The target is a transcriptional regulator of the Spx/MgsR family, from Bacillota.

Target sequence: MKIFYDYPNCTTCKRAKNFLKEHSIEFEERNLKDVNLSKKEIKDVLGNRAPKNLFNTSGKTYRDMNLKVTLKNLSFDEAVDLLAKNSSLIKRPVFIDNENKIFLIGFKENEWQILIK

Starting minibinder sequence: MSRIRRRARNLKEVVRDYRKILAAGPQDDGNYMDEDDLEELVSQARYLSRLIREARRSGGSGVSPSELREYARDLEEILDVIEELARLFRAQ

Computed backbone of the complex, before any changes:
Amino acid sequence: MKIFYDYPNCTTCKRAKNFLKEHSIEFEERNLKDVNLSKKEIKDVLGNRAPKNLFNTSGKTYRDMNLKVTLKNLSFDEAVDLLAKNSSLIKRPVFIDNENKIFLIGFKENEWQILIK
Amino acid sequence: MSRIRRRARNLKEVVRDYRKILAAGPQDDGNYMDEDDLEELVSQARYLSRLIREARRSGGSGVSPSELREYARDLEEILDVIEELARLFRAQ
């Protein structure tokens, strides 16, 4: 099962969803206003990447929490906890294909080519 | 080529959407543009430019002169909006 996490009124999410449809890639859509990613999902999606890569750094919640300054003071586990509790902080879209071990954050068409063939 | 036309139309729609987002003022958690989005738009504009150049080089086979002019105008509009997006993004 392939999971596509998005957020309402997200232009980047629309682009990614259109890419998936154009290439006949099936997915289950989940709305981050309604659900949170689990700590396990967050760790899987990040892989070896630093937690900042999963933060919506342009968003209101990120600014209101002063994370530009304070994020570097958080441990990996603290950052994961924060993302798990606050879906508004999660960069969109997130694509998860556990079967093939493919985890994508945001939309870059060249990176998403791994889903084709 | 329907591929060039489709890419130009999609990219025009996308840059206009981002322009509305940034013009509306401070970004919220769902309705935003980030630096990766801007970089991707530049990358897509470069790719569209390559497709147009290749169509010209082929002597217009499969693409008429009027279509090539249309695509060139589309690319100019896209680049103008991307430049505007870059200014708006830096102002936030």

All structures and binding outcomes here are computed predictions rather than measurements.

## Trial 1: Val14Thr

Binder Val14, in helix 1, rests against target Arg15. Val14Thr is predicted to leave the design a stronger binder. Threonine keeps that contact and adds a hydrogen bond to Arg15, so a small polar side chain probably suits this charged neighbour. The variant becomes the parent sequence, the best design so far and the basis for further mutations.

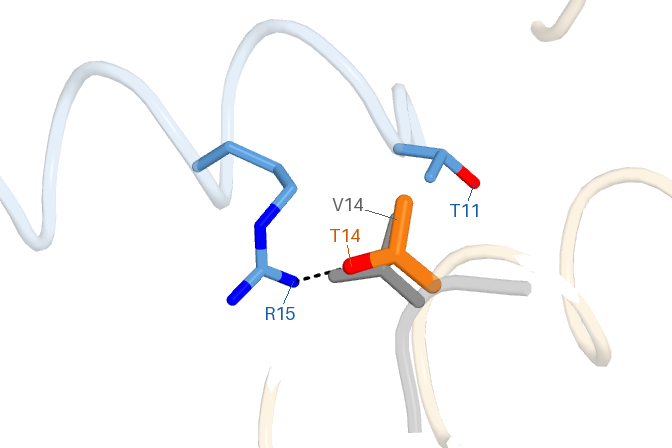
Val14Thr beside target Thr11 and Arg15, with the old side chain gray, the new one orange and target residues blue. Throughout, dashed lines are the polar contacts of just the one model drawn; a bond that most other predictions lack is treated as absent in the text.

## Trial 2: Thr14Ile

Thr14Ile replaces the threonine that touches and hydrogen-bonds to target Arg15. Relative to the parent sequence, it is likely very detrimental to binding. Isoleucine keeps the contact without the hydrogen bond, while binder Asp17 gains a salt bridge to target Lys14. Extra bulk and lost polarity may both count against it.

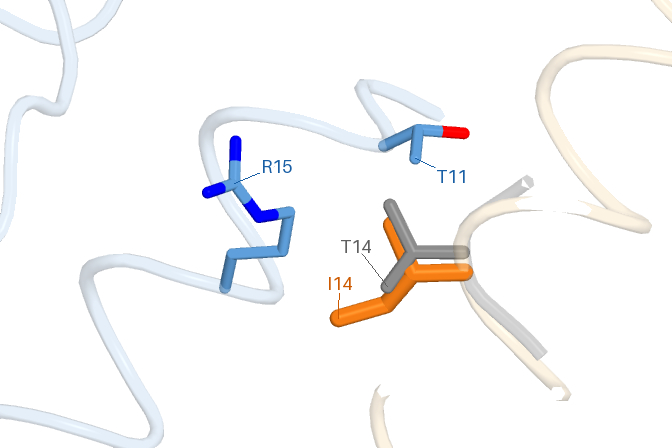
Thr14Ile beside target Thr11 and Arg15.

## Trial 3: Tyr32Glu

In the binder's loop, Tyr32 lies against target Asn56 and Ser58 and hydrogen-bonds to the Arg92 backbone. Tyr32Glu shows a large loss in predicted affinity. Glutamate retains only the Ser58 contact, and binder Gln27 loses its backbone hydrogen bond to target Arg63. The site seems to need tyrosine's broad ring and donor hydroxyl.

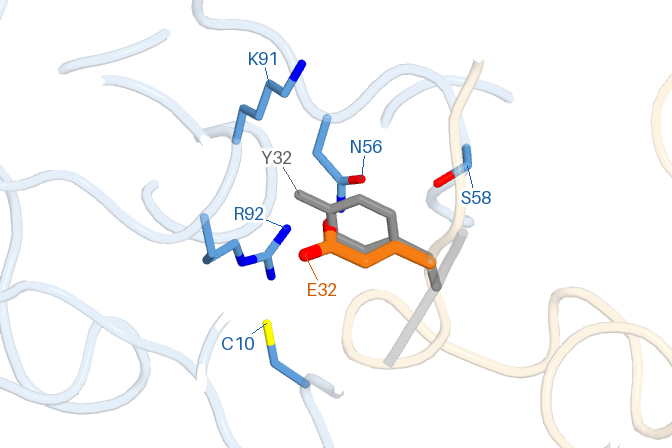
Tyr32Glu among target residues including Asn56, Ser58 and Arg92.

## Trial 4: Asp29Leu

The side chain of binder loop residue Asp29 hydrogen-bonds to target Thr61 and to the backbone of Lys60 and Thr61. It nestles against both residues and Ser88, while its own backbone bonds to target Asn56 and Arg92. With Asp29Leu, the binder is expected to bind much less tightly. The variant cannot be placed reliably, but leucine has no way to reproduce the carboxylate's hydrogen bonds, which probably anchor the loop.

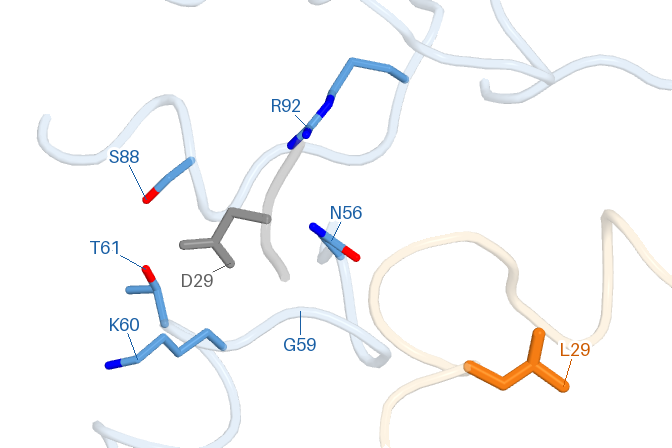
Asp29Leu, laid onto the earlier design's pose, near target Asn56, Lys60, Thr61, Ser88 and Arg92.

## Trial 5: Gln27Glu

Binder Gln27, also in the loop, contacts target Ser58 and hydrogen-bonds through its backbone to Arg63. As far as predicted binding goes, Gln27Glu is strongly detrimental. Glutamate only grazes target Lys60, and binder Tyr32 loses its hold on target Asn56 and Arg92. Even a side chain of similar shape apparently changes how the loop sits.

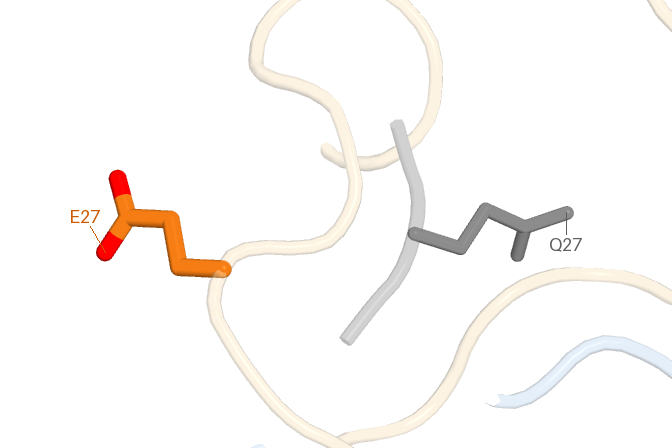
Gln27Glu, with the old binder laid onto the new pose and no target residue close enough to draw.

## Trial 6: Ile21Arg

Ile21, in binder helix 1, makes only marginal contact with target Thr11. The Ile21Arg variant is modelled to bind far less strongly than the parent sequence. Arginine reaches target Asn9 and hydrogen-bonds to its backbone. Other contacts appear too, but binder Gln27, Asp29 and Tyr32 each lose one, with target Arg63, Lys60 and Asn56 respectively. Disturbing the loop may cost more than the additions return.

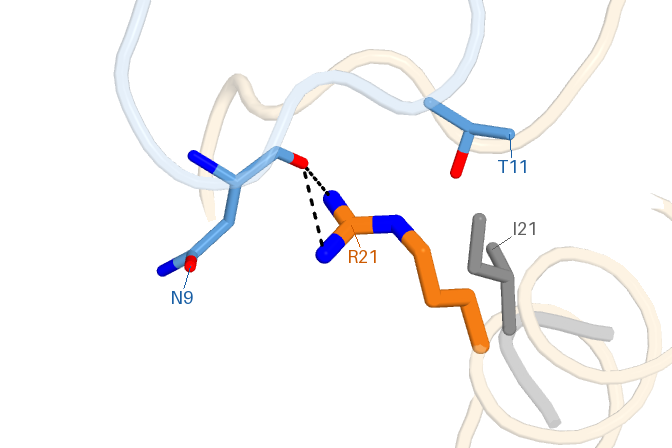
Ile21Arg beside target Asn9 and Thr11.

## Trial 7: Asp29Thr

Asp29Thr puts a small polar residue in place of the aspartate bonded to target Lys60 and Thr61. It leaves a much weaker predicted binder, with no dependable bound structure. A single hydroxyl presumably cannot substitute for a carboxylate that accepts several hydrogen bonds at once.

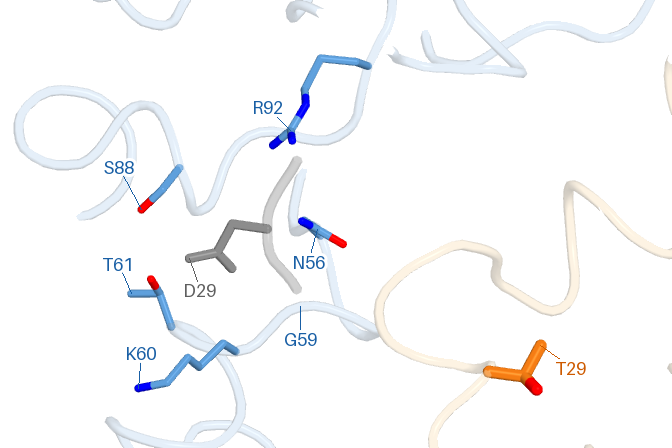
Asp29Thr, laid onto the earlier design's pose, near target Asn56, Lys60, Thr61, Ser88 and Arg92.

## Trial 8: Glu40Asp

Glu40, in binder helix 2, leans on target Lys108 and hydrogen-bonds to the backbone of Glu109, close to that residue's negative charge. Glu40Asp is likely about neutral for binding. Aspartate keeps both contacts and forms a salt bridge with target Arg15, while binder Glu39 gains one with Lys108. Either acid seems to serve, and the parent sequence keeps Glu40.

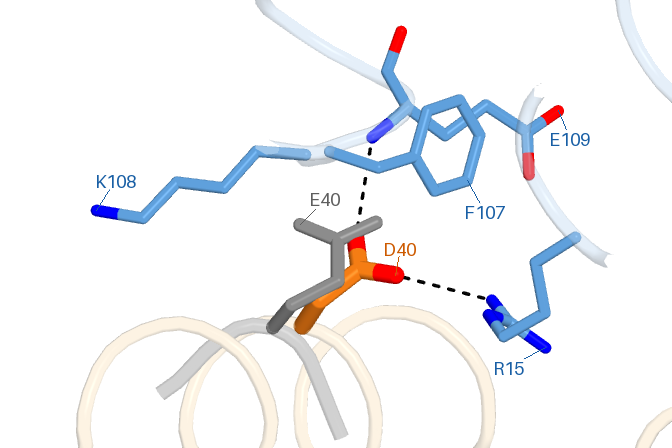
Glu40Asp near target Arg15, Phe107, Lys108 and Glu109.

## Trial 9: Tyr18Leu

Binder Tyr18, in helix 1, sits against target Thr11 and hydrogen-bonds to Thr12. For Tyr18Leu, the computed result is a large loss in affinity. The variant's placement is too uncertain to assign contacts. Leucine is shorter and has no hydroxyl, so it probably cannot engage both threonines.

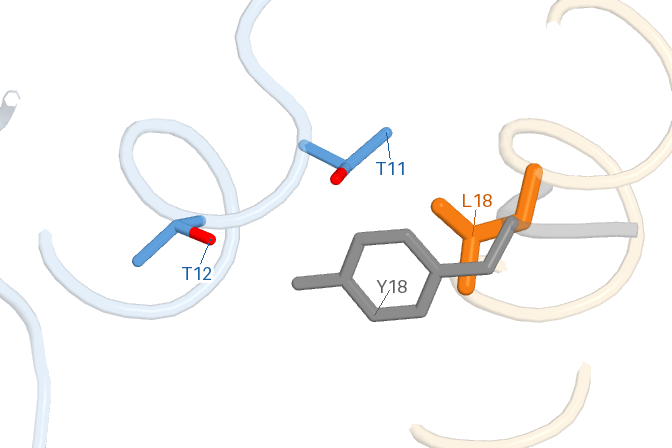
Tyr18Leu beside target Thr11 and Thr12.

## Trial 10: Gln27Asp

Gln27Asp shortens and charges the loop residue that meets target Ser58 and Arg63. With it, the binder is predicted to bind much less tightly. Aspartate merely skims the target. Binder Asp28 picks up contacts with target Lys60 and Arg63, but binder Asp29 loses its hydrogen bonds to target Asn56 and Lys60, suggesting that the loop shifts at its anchor's expense.

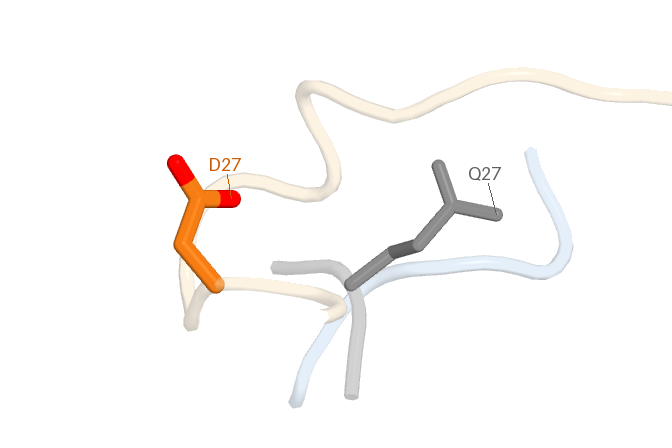
Gln27Asp, with the old binder laid onto the new pose and no target residue near enough to show.

## Trial 11: Asp28Glu

Binder loop residue Asp28 only brushes target Ser58, Gly59 and Lys60. For modelled binding, Asp28Glu is beneficial. Glutamate still makes little contact, lying near Gly59 and Lys60, while binder Asp17 gains a salt bridge to target Lys14. That bridge also appears in weaker predicted binders, so the contacts do not explain the gain. Asp28Glu joins Val14Thr in the parent sequence.

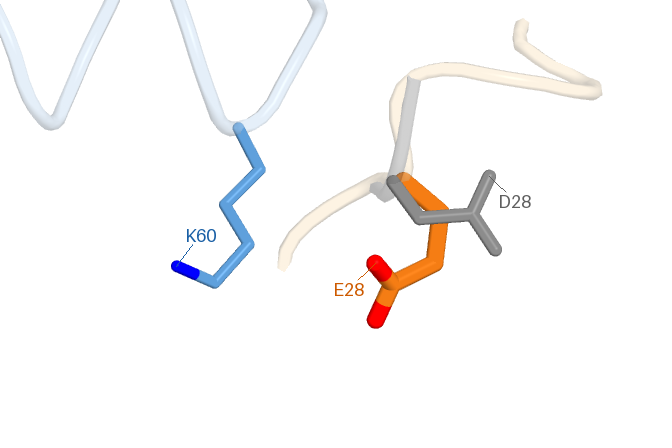
Asp28Glu beside target Lys60.

## Trial 12: Gln27Leu

Gln27Leu puts a hydrophobic side chain where glutamine touches target Ser58 and bonds through its backbone to Arg63. The variant is expected to bind far less strongly than the parent sequence. The backbone bond survives, but the Ser58 contact goes. Binder Gly30 also loses a hydrogen bond to target Arg92, and binder Asn31 loses contacts with target Asn9 and Cys10. Glutamine seems to help seat the whole loop.

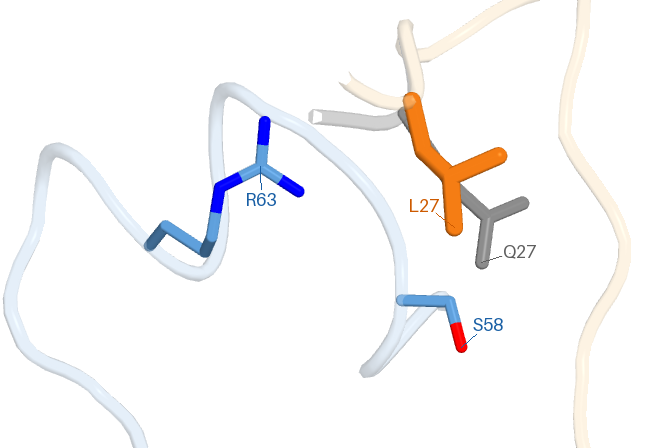
Gln27Leu beside target Ser58 and Arg63.

## Trial 13: Gln44Glu

Gln44, in binder helix 2, hydrogen-bonds to target Glu109. Gln44Glu is predicted to leave the design a weaker binder. The hydrogen bond disappears and two negative charges now sit close together, so trading a donor for a repulsion is the likely cause.

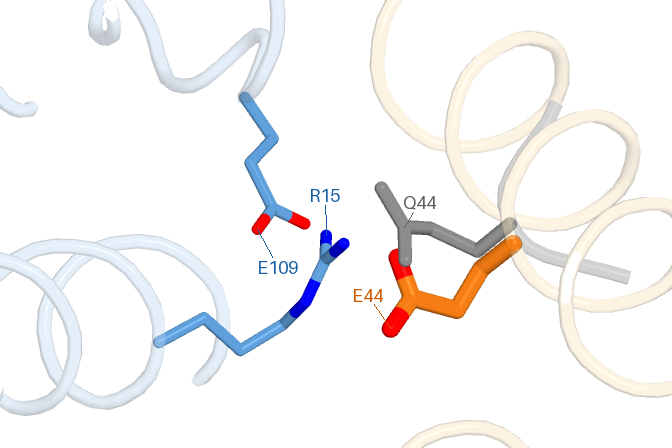
Gln44Glu near target Arg15 and Glu109.

## Trial 14: Glu40Gln

Glu40Gln removes the charge from the binder residue touching target Lys108 and the Glu109 backbone. Relative to the parent sequence, it is likely detrimental to binding. Glutamine preserves both contacts. Since aspartate is tolerated, attraction to target Lys108 and Arg15 probably outweighs repulsion from Glu109 here.

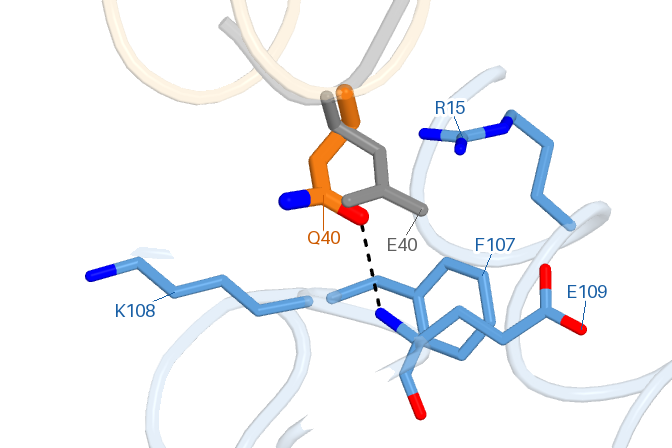
Glu40Gln near target Arg15, Phe107, Lys108 and Glu109.

## Trial 15: Pro26Asp

Binder loop residue Pro26 lies at the fringe of target Arg63. Pro26Asp gives a loss in computed affinity. Aspartate hardly engages Arg63 either, while binder Gln27 loses its contact with target Ser58 and binder Gly30 its bond to target Arg92. Proline's rigidity may help hold the loop in shape.

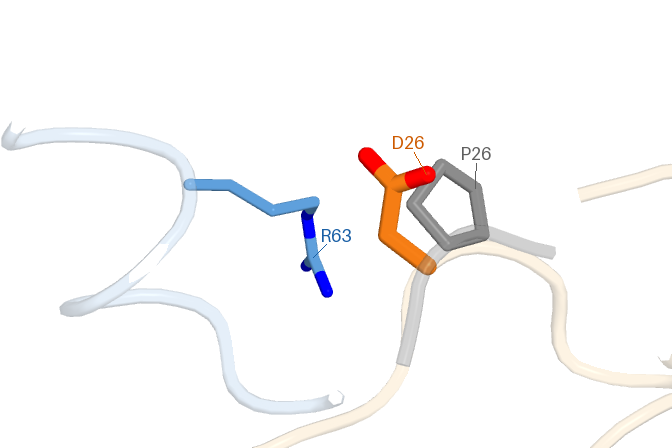
Pro26Asp beside target Arg63.

## Trial 16: Tyr32Gln

Tyr32Gln substitutes a neutral amide for the tyrosine that meets target Asn56, Ser58 and the Arg92 backbone. With it, the modelled binder appears to bind much less tightly. Glutamine touches Asn56 and Arg92 but lacks the Ser58 contact and the hydrogen bond. Together with Tyr32Glu, this suggests that tyrosine's shape and reach matter, whatever the replacement's charge.

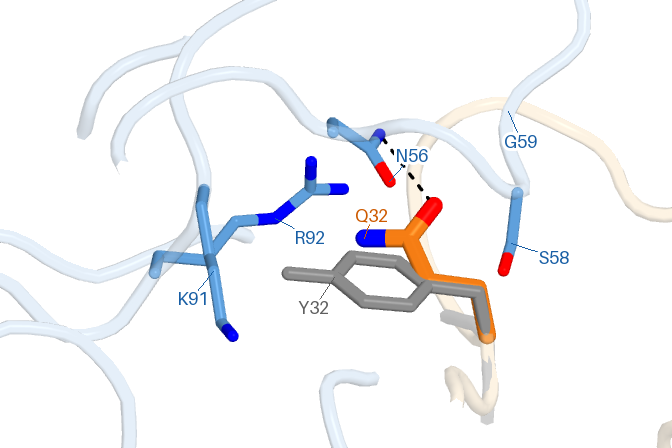
Tyr32Gln among target residues including Asn56, Ser58 and Arg92.

## Trial 17: Thr14Tyr

In the current parent sequence, binder Thr14 rests on target Arg15, without the hydrogen bond seen earlier. As far as predicted binding goes, Thr14Tyr is detrimental. Tyrosine spreads over target Lys14 and Arg15 and hydrogen-bonds to Asn18, but binder Gly30 loses its bond to target Arg92. As with isoleucine, a larger side chain may fit less well.

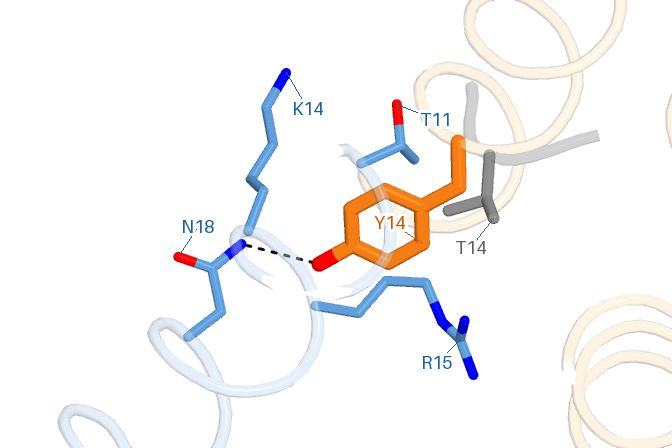
Thr14Tyr near target Thr11, Lys14, Arg15 and Asn18.

## Trial 18: Asp34Trp

Binder loop residue Asp34 forms a salt bridge with target Lys91. The Asp34Trp variant is computed to bind far less strongly than the parent sequence. Tryptophan contacts target Asn56, Ser58, Lys91 and Arg92 and hydrogen-bonds to Asn56. However, the salt bridge is gone, and binder Gln27 and Asn31 lose contacts, so both the missing charge and the added bulk probably hurt.

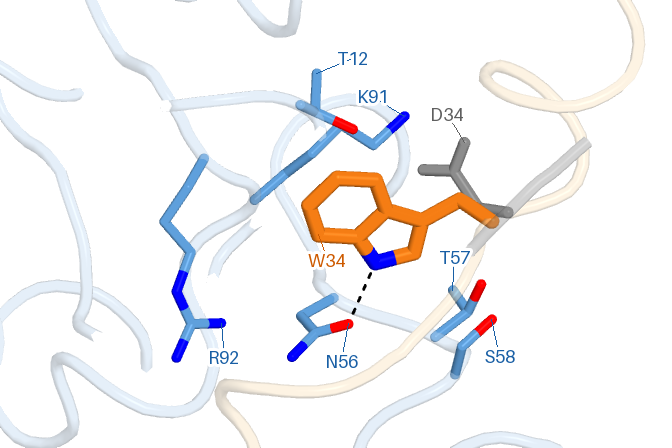
Asp34Trp among target residues including Asn56, Ser58, Lys91 and Arg92.

## The resulting design

The best predicted binder overall is Val14Thr + Asp28Glu, and its interface is modelled with confidence.

Final sequence: MSRIRRRARNLKETVRDYRKILAAGPQEDGNYMDEDDLEELVSQARYLSRLIREARRSGGSGVSPSELREYARDLEEILDVIEELARLFRAQ

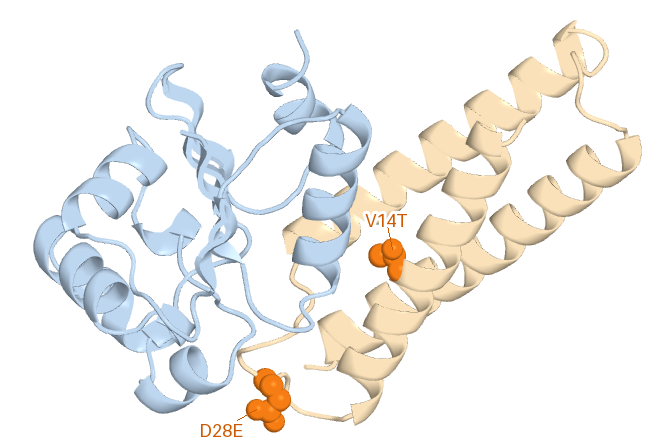
The final complex, with the target pale blue, the binder pale orange and the side chains changed by Val14Thr + Asp28Glu as orange spheres.

## What this target wants from a binder

The predictions favor a precisely seated binder loop. It needs aspartate at 29 for target Lys60 and Thr61, tyrosine at 32 for target Asn56, Ser58 and Arg92, and glutamine at 27 beside target Ser58. Aspartate at 34 pairs with target Lys91. Proline at 26 and glutamate at 28 are each preferred to aspartate, despite making little direct contact.

On the binder's helices, the predictions favor a small polar threonine at 14 by target Arg15, and tyrosine at 18 for target Thr11 and Thr12. Position 40 takes either acid beside target Lys108, whereas 44 does better with a neutral hydrogen-bond donor facing target Glu109.

They argue against adding acids indiscriminately to this largely basic site, particularly at binder positions 26, 27, 32 and 44. They also disfavor the larger side chains tried at 14, 21 and 34: tyrosine, arginine and tryptophan each add contacts locally while the loop loses some of its own.